Substitutions in a nanobody directed against YahA

The surface of YahA covered by the nanobody brought together three parts of this Enterobacteriaceae protein: a helix near the start of the chain, a pair of strands with the loop between them, and a further loop leading into a later helix. It offered a mixture of aromatic, aliphatic and acidic side chains. All structures and binding outcomes described here came from computation, not from experiment.

The target sequence, possibly a single domain of YahA, was: MENHAKFVATEILNQLGGNRFIAMTGAKNFACFDENGESGLCFRLPSNFAMKGINLVKIKLTFSDTYLVTFSRVRGATVKEISKFDNIYCDQLECLFNEQTGLATRL

The starting nanobody was: EVQVVESGGGLVQPGGSLRLSCAASGFTFSSRNNAVAWYRQAPGNQHERVAIIYGDGYTEYPDSVKGRFTISRDNAKNTGYLQMNSLKSEDTAVYYCARHTGIGASPGGERYWGQGTQVTVSS

Backbone model:
Amino acid sequence: MENHAKFVATEILNQLGGNRFIAMTGAKNFACFDENGESGLCFRLPSNFAMKGINLVKIKLTFSDTYLVTFSRVRGATVKEISKFDNIYCDQLECLFNEQTGLATRL
Amino acid sequence: EVQVVESGGGLVQPGGSLRLSCAASGFTFSSRNNAVAWYRQAPGNQHERVAIIYGDGYTEYPDSVKGRFTISRDNAKNTGYLQMNSLKSEDTAVYYCARHTGIGASPGGERYWGQGTQVTVSS
């Protein structure tokens, strides 16, 4: 279970662009997770980087082999969901991230 | 060129067993990024994924077949398998093997390779 969550999270980060993604966006605090057998990647963004104060991104691989992507704003103990998208494929991740956060993922 | 060929289907009585095979060419199942999945489609229905084995060996099944179906692969033969036990009439369908070139991949032409193999469960 935990080894698979790490496998899934690693593959999602690679699909986002890996080290290029990190360098371009400032993404940090990467963690894998598992929610009832559905694994994914979550990470933070610096507080002044993304539109709408988005600073938490969660990407979950659902049983349908699509992603559920959640963009949130964390302020202290408060988490506010800004947007959520289901049925996302791996080749849509960068575009969705750019549209929601305003951050470029490529030079 | 990437191809998969399904085989092993047939007519079987309720409660019976079949083992389906998925022979791959143009890629290797052992690649970390490749998952192998089995889908089925009965007339008038949408495709249903009945098993997947990820590059790390992790497997998933829907509740409708869990405990009855087992997906596996033989990396030396570059072949995937679906062992189907305790078959029921509702398992009647054409079964397709699919390669996924990574998790979350678009379902384009890569989900349904080959012609499929018919499984019929009937008295």

Residues were numbered sequentially along each chain, not by an antibody scheme. Of the nanobody's three binding loops, CDR1 laid R32 against target F7. CDR2 gathered Y54, D56 and Y58 around target H4 and rested E60 on target F63. In CDR3, I103 sat against target V8, E11 and L61, while H100, G104 and R111 made polar contacts with target D65, and S106 and P107 covered target Y89. Each design was made from the best one so far, called the parent, and compared with it.

The first design combined Y58->S and E60->W in CDR2 with G104->L in CDR3, and it ranked lower than the parent. No reliable pose emerged, so only the old contacts offered clues. Serine removed the ring that had lain against target H4, tryptophan added bulk beside target F63, and leucine replaced a glycine whose backbone had hydrogen-bonded to target D65 and C90. Any of these could have disturbed the fit.

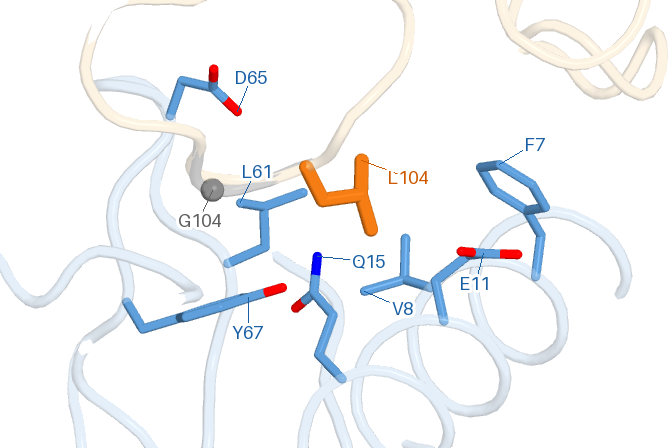
G104->L is shown among target residues including L61, D65 and Y67, with the old side chain gray, the new one orange and the target's residues blue. Here and below, any dashes link polar atoms that lie close in one sampled model; the discussion ignores those that don't recur across predictions.

With Y54->F and E60->Q in CDR2 and P107->R in CDR3, predicted binding was improved. F54, lacking the tyrosine hydroxyl, stayed against target H4 and also met the nonpolar target L61. Q60 kept the contact with target F63 and added a hydrogen bond to the backbone of target G37. R107 still covered target Y89, but also reached target Q92 and held target D91 through a salt bridge and a backbone hydrogen bond. Elsewhere, binder framework residues Y39 and R49 engaged target D65, while G104 lost its backbone bonds and S106 drew back from target Y89. The gain could not be assigned to any one substitution, and all three passed into the new parent.

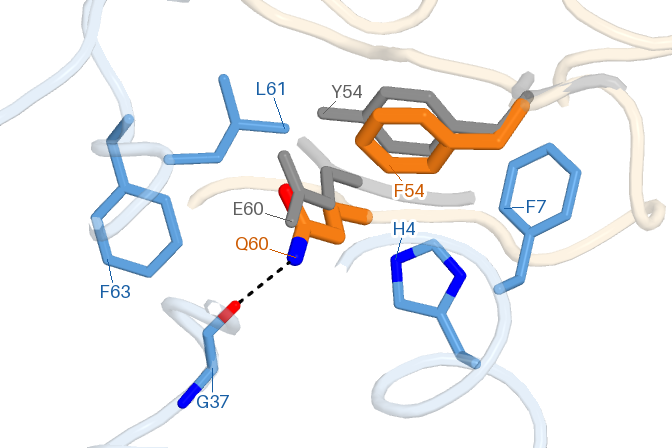
Y54->F and E60->Q are shown with target H4, F7, G37, L61 and F63.

A design carrying F54->S in CDR2 with I103->N and S106->L in CDR3 came out far behind in the prediction. It could not be placed on the target with confidence. In the parent, F54 and I103 had together covered target H4, F7, V8, E11 and L61, whereas S106 had only grazed the surface. Putting small polar groups over this largely nonpolar patch was a plausible cause, although the leucine may have contributed.

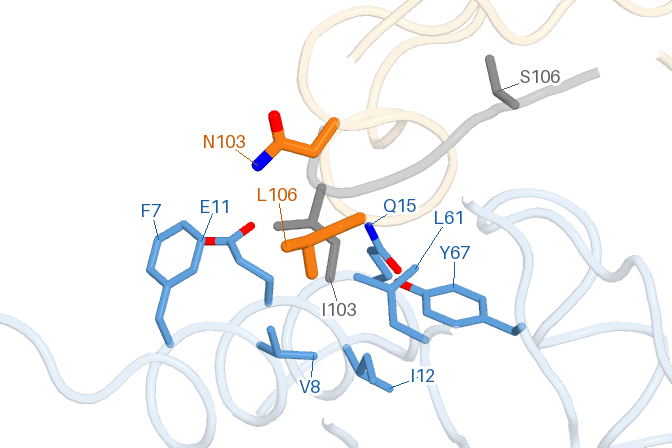
I103->N and S106->L are shown with target residues including F7, V8, E11 and L61.

Pairing Y58->L in CDR2 with R107->D in CDR3 greatly reduced predicted binding. L58 still touched target H4, but D107 kept none of the arginine's contacts with target Y89, D91 and Q92. The bond from binder Q60 to target G37 also disappeared. A negative charge near the acidic D91 was probably unfavorable, though its effect was not separated from the loss of the tyrosine.

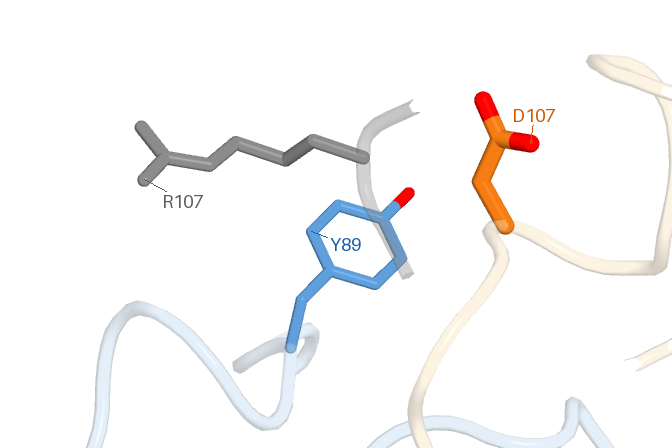
R107->D is shown with target Y89, the old binder being laid onto the new pose.

The single substitution A105->R in CDR3 ranked higher than the parent. Alanine had touched target Y89 and formed backbone-to-backbone hydrogen bonds with target D65 and C90. Arginine preserved these, lay along target D65 and T66, and hydrogen-bonded to Y89. Its long chain and polar tip apparently extended the interface without disturbing a well-placed backbone. This design became the parent.

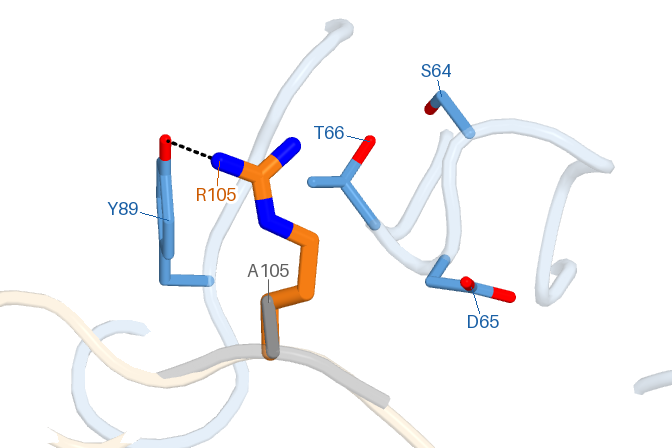
A105->R is shown with target S64, D65, T66 and Y89.

The next design changed each loop, through R32->D, F54->Y and H100->R, and predicted binding was reduced. D32 gave up the arginine's contact with target F7. Y54 still met target H4 and L61, R100 exchanged a hydrogen bond to target D65 for a salt bridge, and binder N33 gained a hydrogen bond to target E11. The loss at position 32 or the added hydroxyl at 54 may have outweighed the new polar contacts.

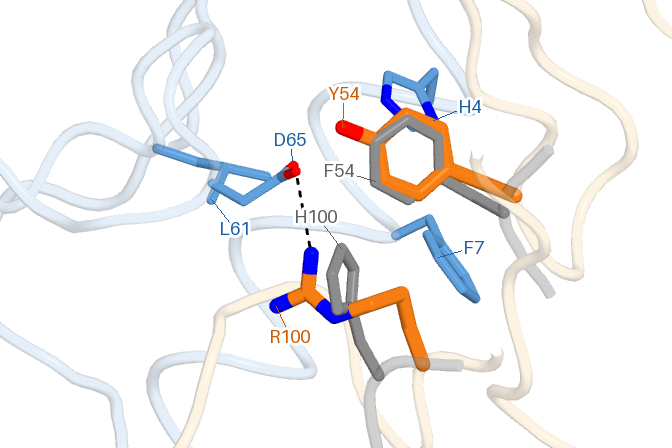
F54->Y and H100->R are shown with target H4, F7, L61 and D65.

Two substitutions in CDR3, I103->P and R105->P, gave a design that ranked far lower. P103 touched target E11 and Q15 but no longer covered target F7, V8 and L61. P105 lay against a broad stretch of the target, yet lost the hydrogen bonds to target Y89 and the backbone of target D65. Proline has no amide hydrogen to donate and restricts the backbone, so the pair probably cost both nonpolar burial and favorable loop geometry.

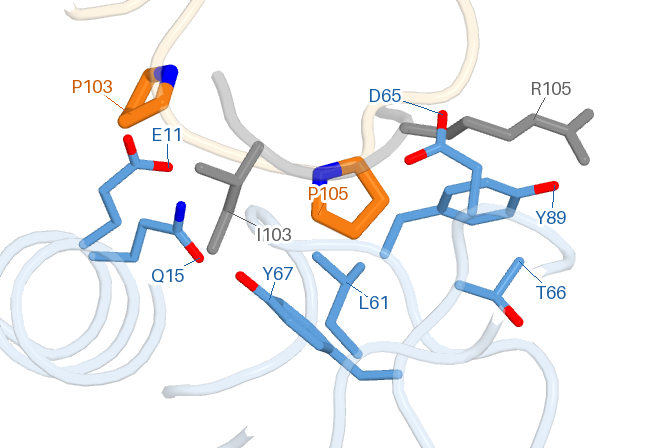
I103->P and R105->P are shown with target residues including E11, Q15, D65 and Y89.

When Y58->N in CDR2 was joined with G104->R in CDR3, predicted binding was sharply reduced. The prediction settled on no dependable pose. Y58 had rested on target H4, and G104 had lain just within reach of target L61, D65 and C90. As in the first design, a large residue at 104 came with the loss of the ring at 58, so crowding and lost packing remained equally possible explanations.

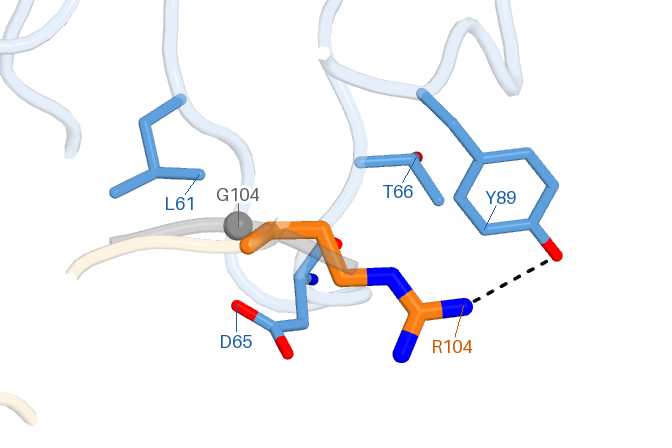
G104->R is shown with target L61, D65, T66 and Y89.

On its own, Q60->M in CDR2 came out far behind the parent in the prediction. Methionine kept the contact with target F63 but could not donate a hydrogen bond to the backbone of target G37. Binder F54 also slipped off target L61, although D56 gained packing against target H4. Glutamine's amide thus seemed to matter, supplying a donor that both methionine and the original glutamate lacked.

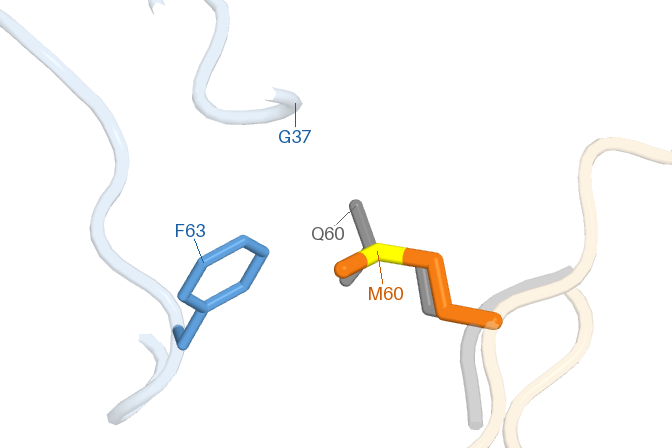
Q60->M is shown with target G37 and F63.

Restoring the starting residue with F54->Y alone ranked lower. The ring remained against target H4 but lost target L61. The residues differ only by a hydroxyl, which suggested that a polar tip was less suited to the neighborhood of that leucine.

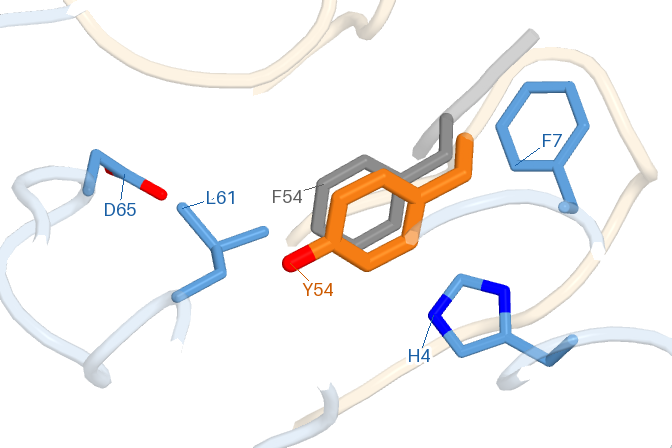
F54->Y is shown with target H4, F7, L61 and D65.

The combination of N33->I in CDR1 and G104->A in CDR3 came out ahead in the prediction. Position 33 only brushed target E11, before and after. Alanine, however, turned glycine's marginal contacts into packing against target Y67. A methyl group may have filled a space too small for leucine or arginine, although a contribution from I33 could not be excluded. Both substitutions were carried into the new parent.

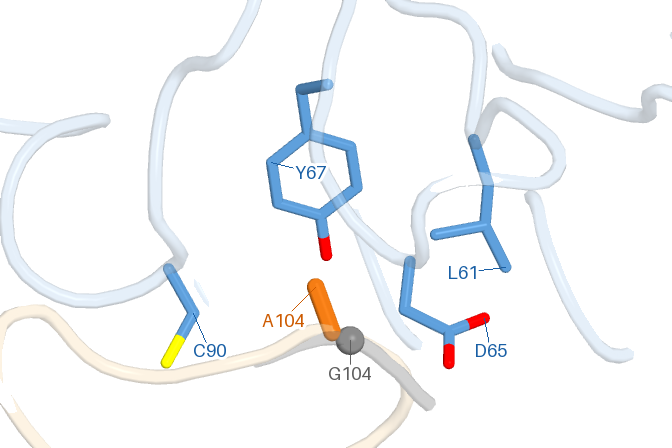
G104->A is shown with target L61, D65, Y67 and C90.

Further along CDR3, E110->G reduced predicted binding. Neither residue made a lasting contact with the target, so the contacts did not explain the result. Glycine may simply have made the loop more flexible.

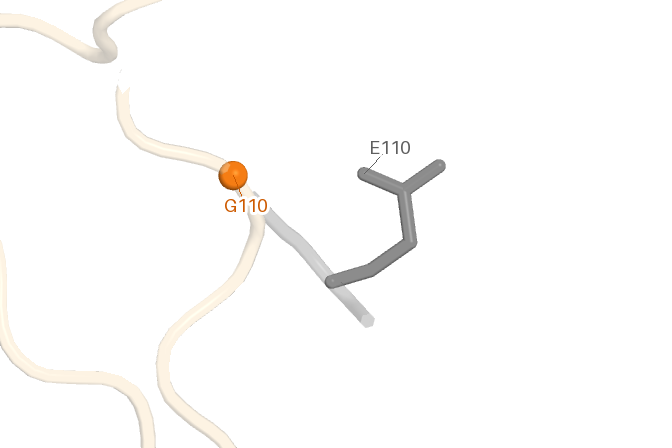
E110->G is shown with the old binder laid onto the new pose and no target residue near enough to draw.

A design with A37->R in CDR1 and I52->L and D56->E in CDR2 ranked lower. R37 formed a new salt bridge with target D65, L52 lost a faint contact with that residue, and E56 reproduced the aspartate's contacts with target H4 and F7. Binder R32 and I33 gained contact with F7, but H100 lost its hydrogen bond to D65, R49 its packing on D65, and F54 its contact with target L61. The added arginine perhaps displaced existing partners of an already well-surrounded aspartate.

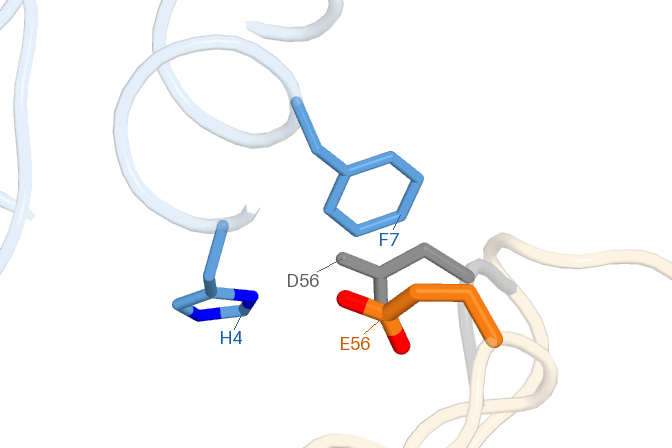
D56->E is shown with target H4 and F7.

Together, T28->I in CDR1 and F54->Y in CDR2 fell behind the parent in the prediction. Position 28 stayed clear of the target, and Y54 retained both target H4 and L61. The visible loss was the hydrogen bond from binder H100 to target D65, an indirect change that could not be traced to either substitution.

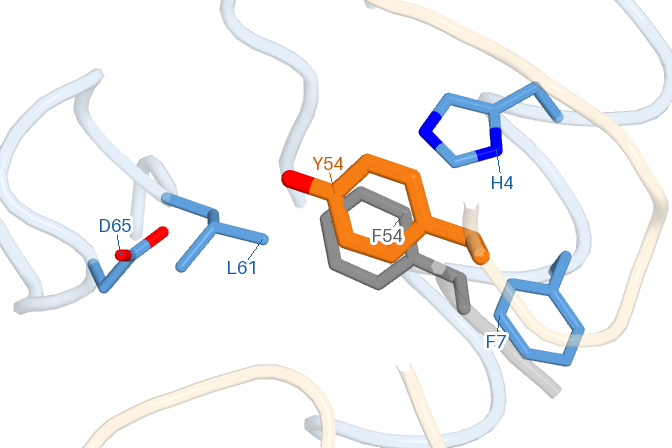
F54->Y is shown beside target H4, F7, L61 and D65.

With N34->L in CDR1 and E110->G in CDR3, the design ranked far lower. L34 gained a contact with target H4, and position 110 again made none. Binder R49 gained target F63, while I103 lost target F7. Because E110->G alone had cost less, the leucine probably added to the penalty, perhaps by shifting the loops on the target's first helix.

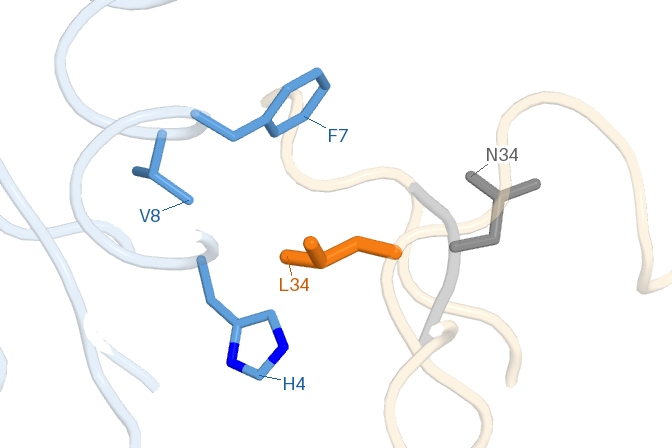
N34->L is shown with target H4, F7 and V8, the old binder being laid onto the new pose.

The neighboring CDR3 substitutions H100->R and T101->N left predicted binding essentially unchanged. Arginine replaced the histidine's hydrogen bond to target D65 with a salt bridge, and N101 lost a glancing contact with target C90. Either polar partner seemed able to serve D65, unless the two changes offset each other. The parent was retained.

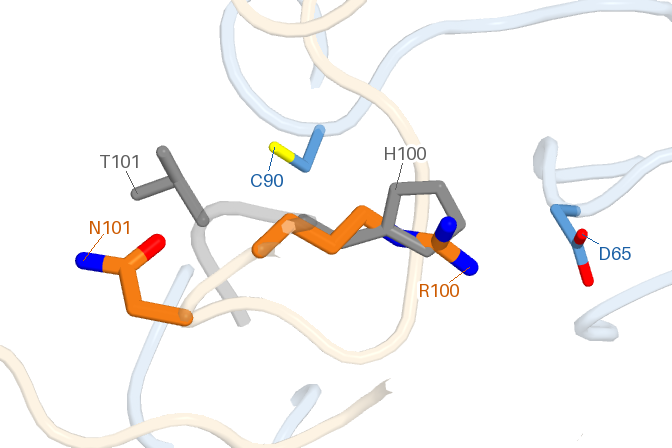
H100->R and T101->N are shown with target D65 and C90.

Made alone in the parent that now held I33 and A104, F54->Y ranked about the same. Tyrosine kept the contacts with both target H4 and L61, which may explain why it was tolerated better than in the earlier single substitution. It offered no gain, and F54 stayed.

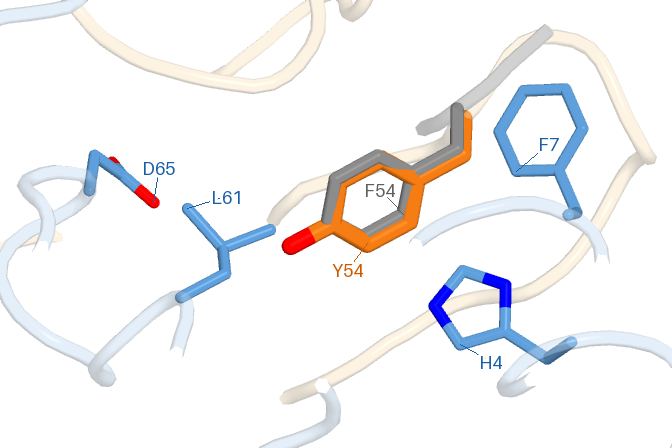
F54->Y is shown among target H4, F7, L61 and D65.

When F54->Y was accompanied by G108->S in CDR3, predicted binding was reduced. Y54 kept target H4 but lost target L61, and binder H100 lost its hydrogen bond to target D65. Serine came just within reach of target D91, where glycine had made no contact, but this was apparently too little to compensate.

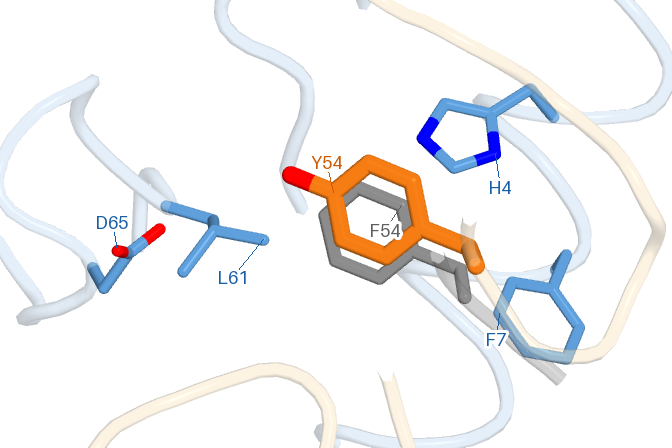
F54->Y is shown near target H4, F7, L61 and D65.

The best design overall therefore carried N33->I, Y54->F, E60->Q, G104->A, A105->R and P107->R. It ranked far higher than the starting nanobody, and its interface was predicted with confidence.

Its sequence was: EVQVVESGGGLVQPGGSLRLSCAASGFTFSSRINAVAWYRQAPGNQHERVAIIFGDGYTQYPDSVKGRFTISRDNAKNTGYLQMNSLKSEDTAVYYCARHTGIARSRGGERYWGQGTQVTVSS

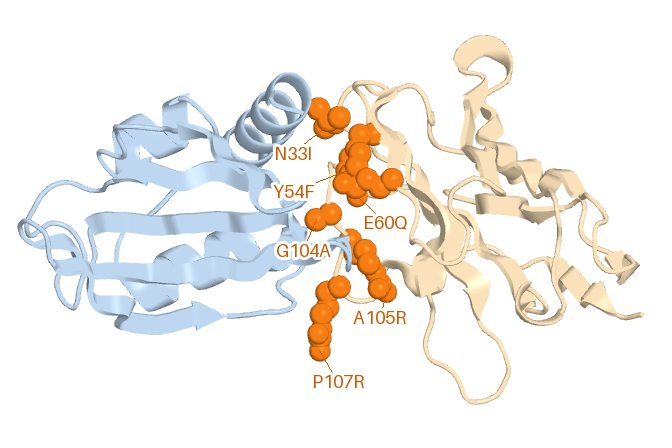
The whole final complex is shown with the target pale blue, the binder pale orange and the side chains that differ from the start as orange spheres.

Taken together, the predictions favored nonpolar cover for the target's first helix and nearby L61, supplied by binder I103 and F54, with D56 and Y58 completing the contacts around target H4. They favored a hydrogen bond donor, glutamine, at binder position 60 for the backbone of target G37, and a small side chain, alanine, at 104 against target Y67. Target D65 was served by polar or positive partners at binder positions 39, 49 and 100, and the region around target Y89 and D91 by arginines at 105 and 107. Among the retained substitutions, Q60 and R105 had the clearest support from single changes, while tyrosine at 54 at best matched phenylalanine.

The predictions disfavored methionine at binder position 60 and glycine at 110. With less certainty, because the substitutions came in groups, they also disfavored an acid at 32 or 107, small polar residues at 54 and 103, loss of the ring at 58, bulk at 104, and proline at 103 and 105. They tended to reward new contacts when the nonpolar cover and the main polar interactions remained in place.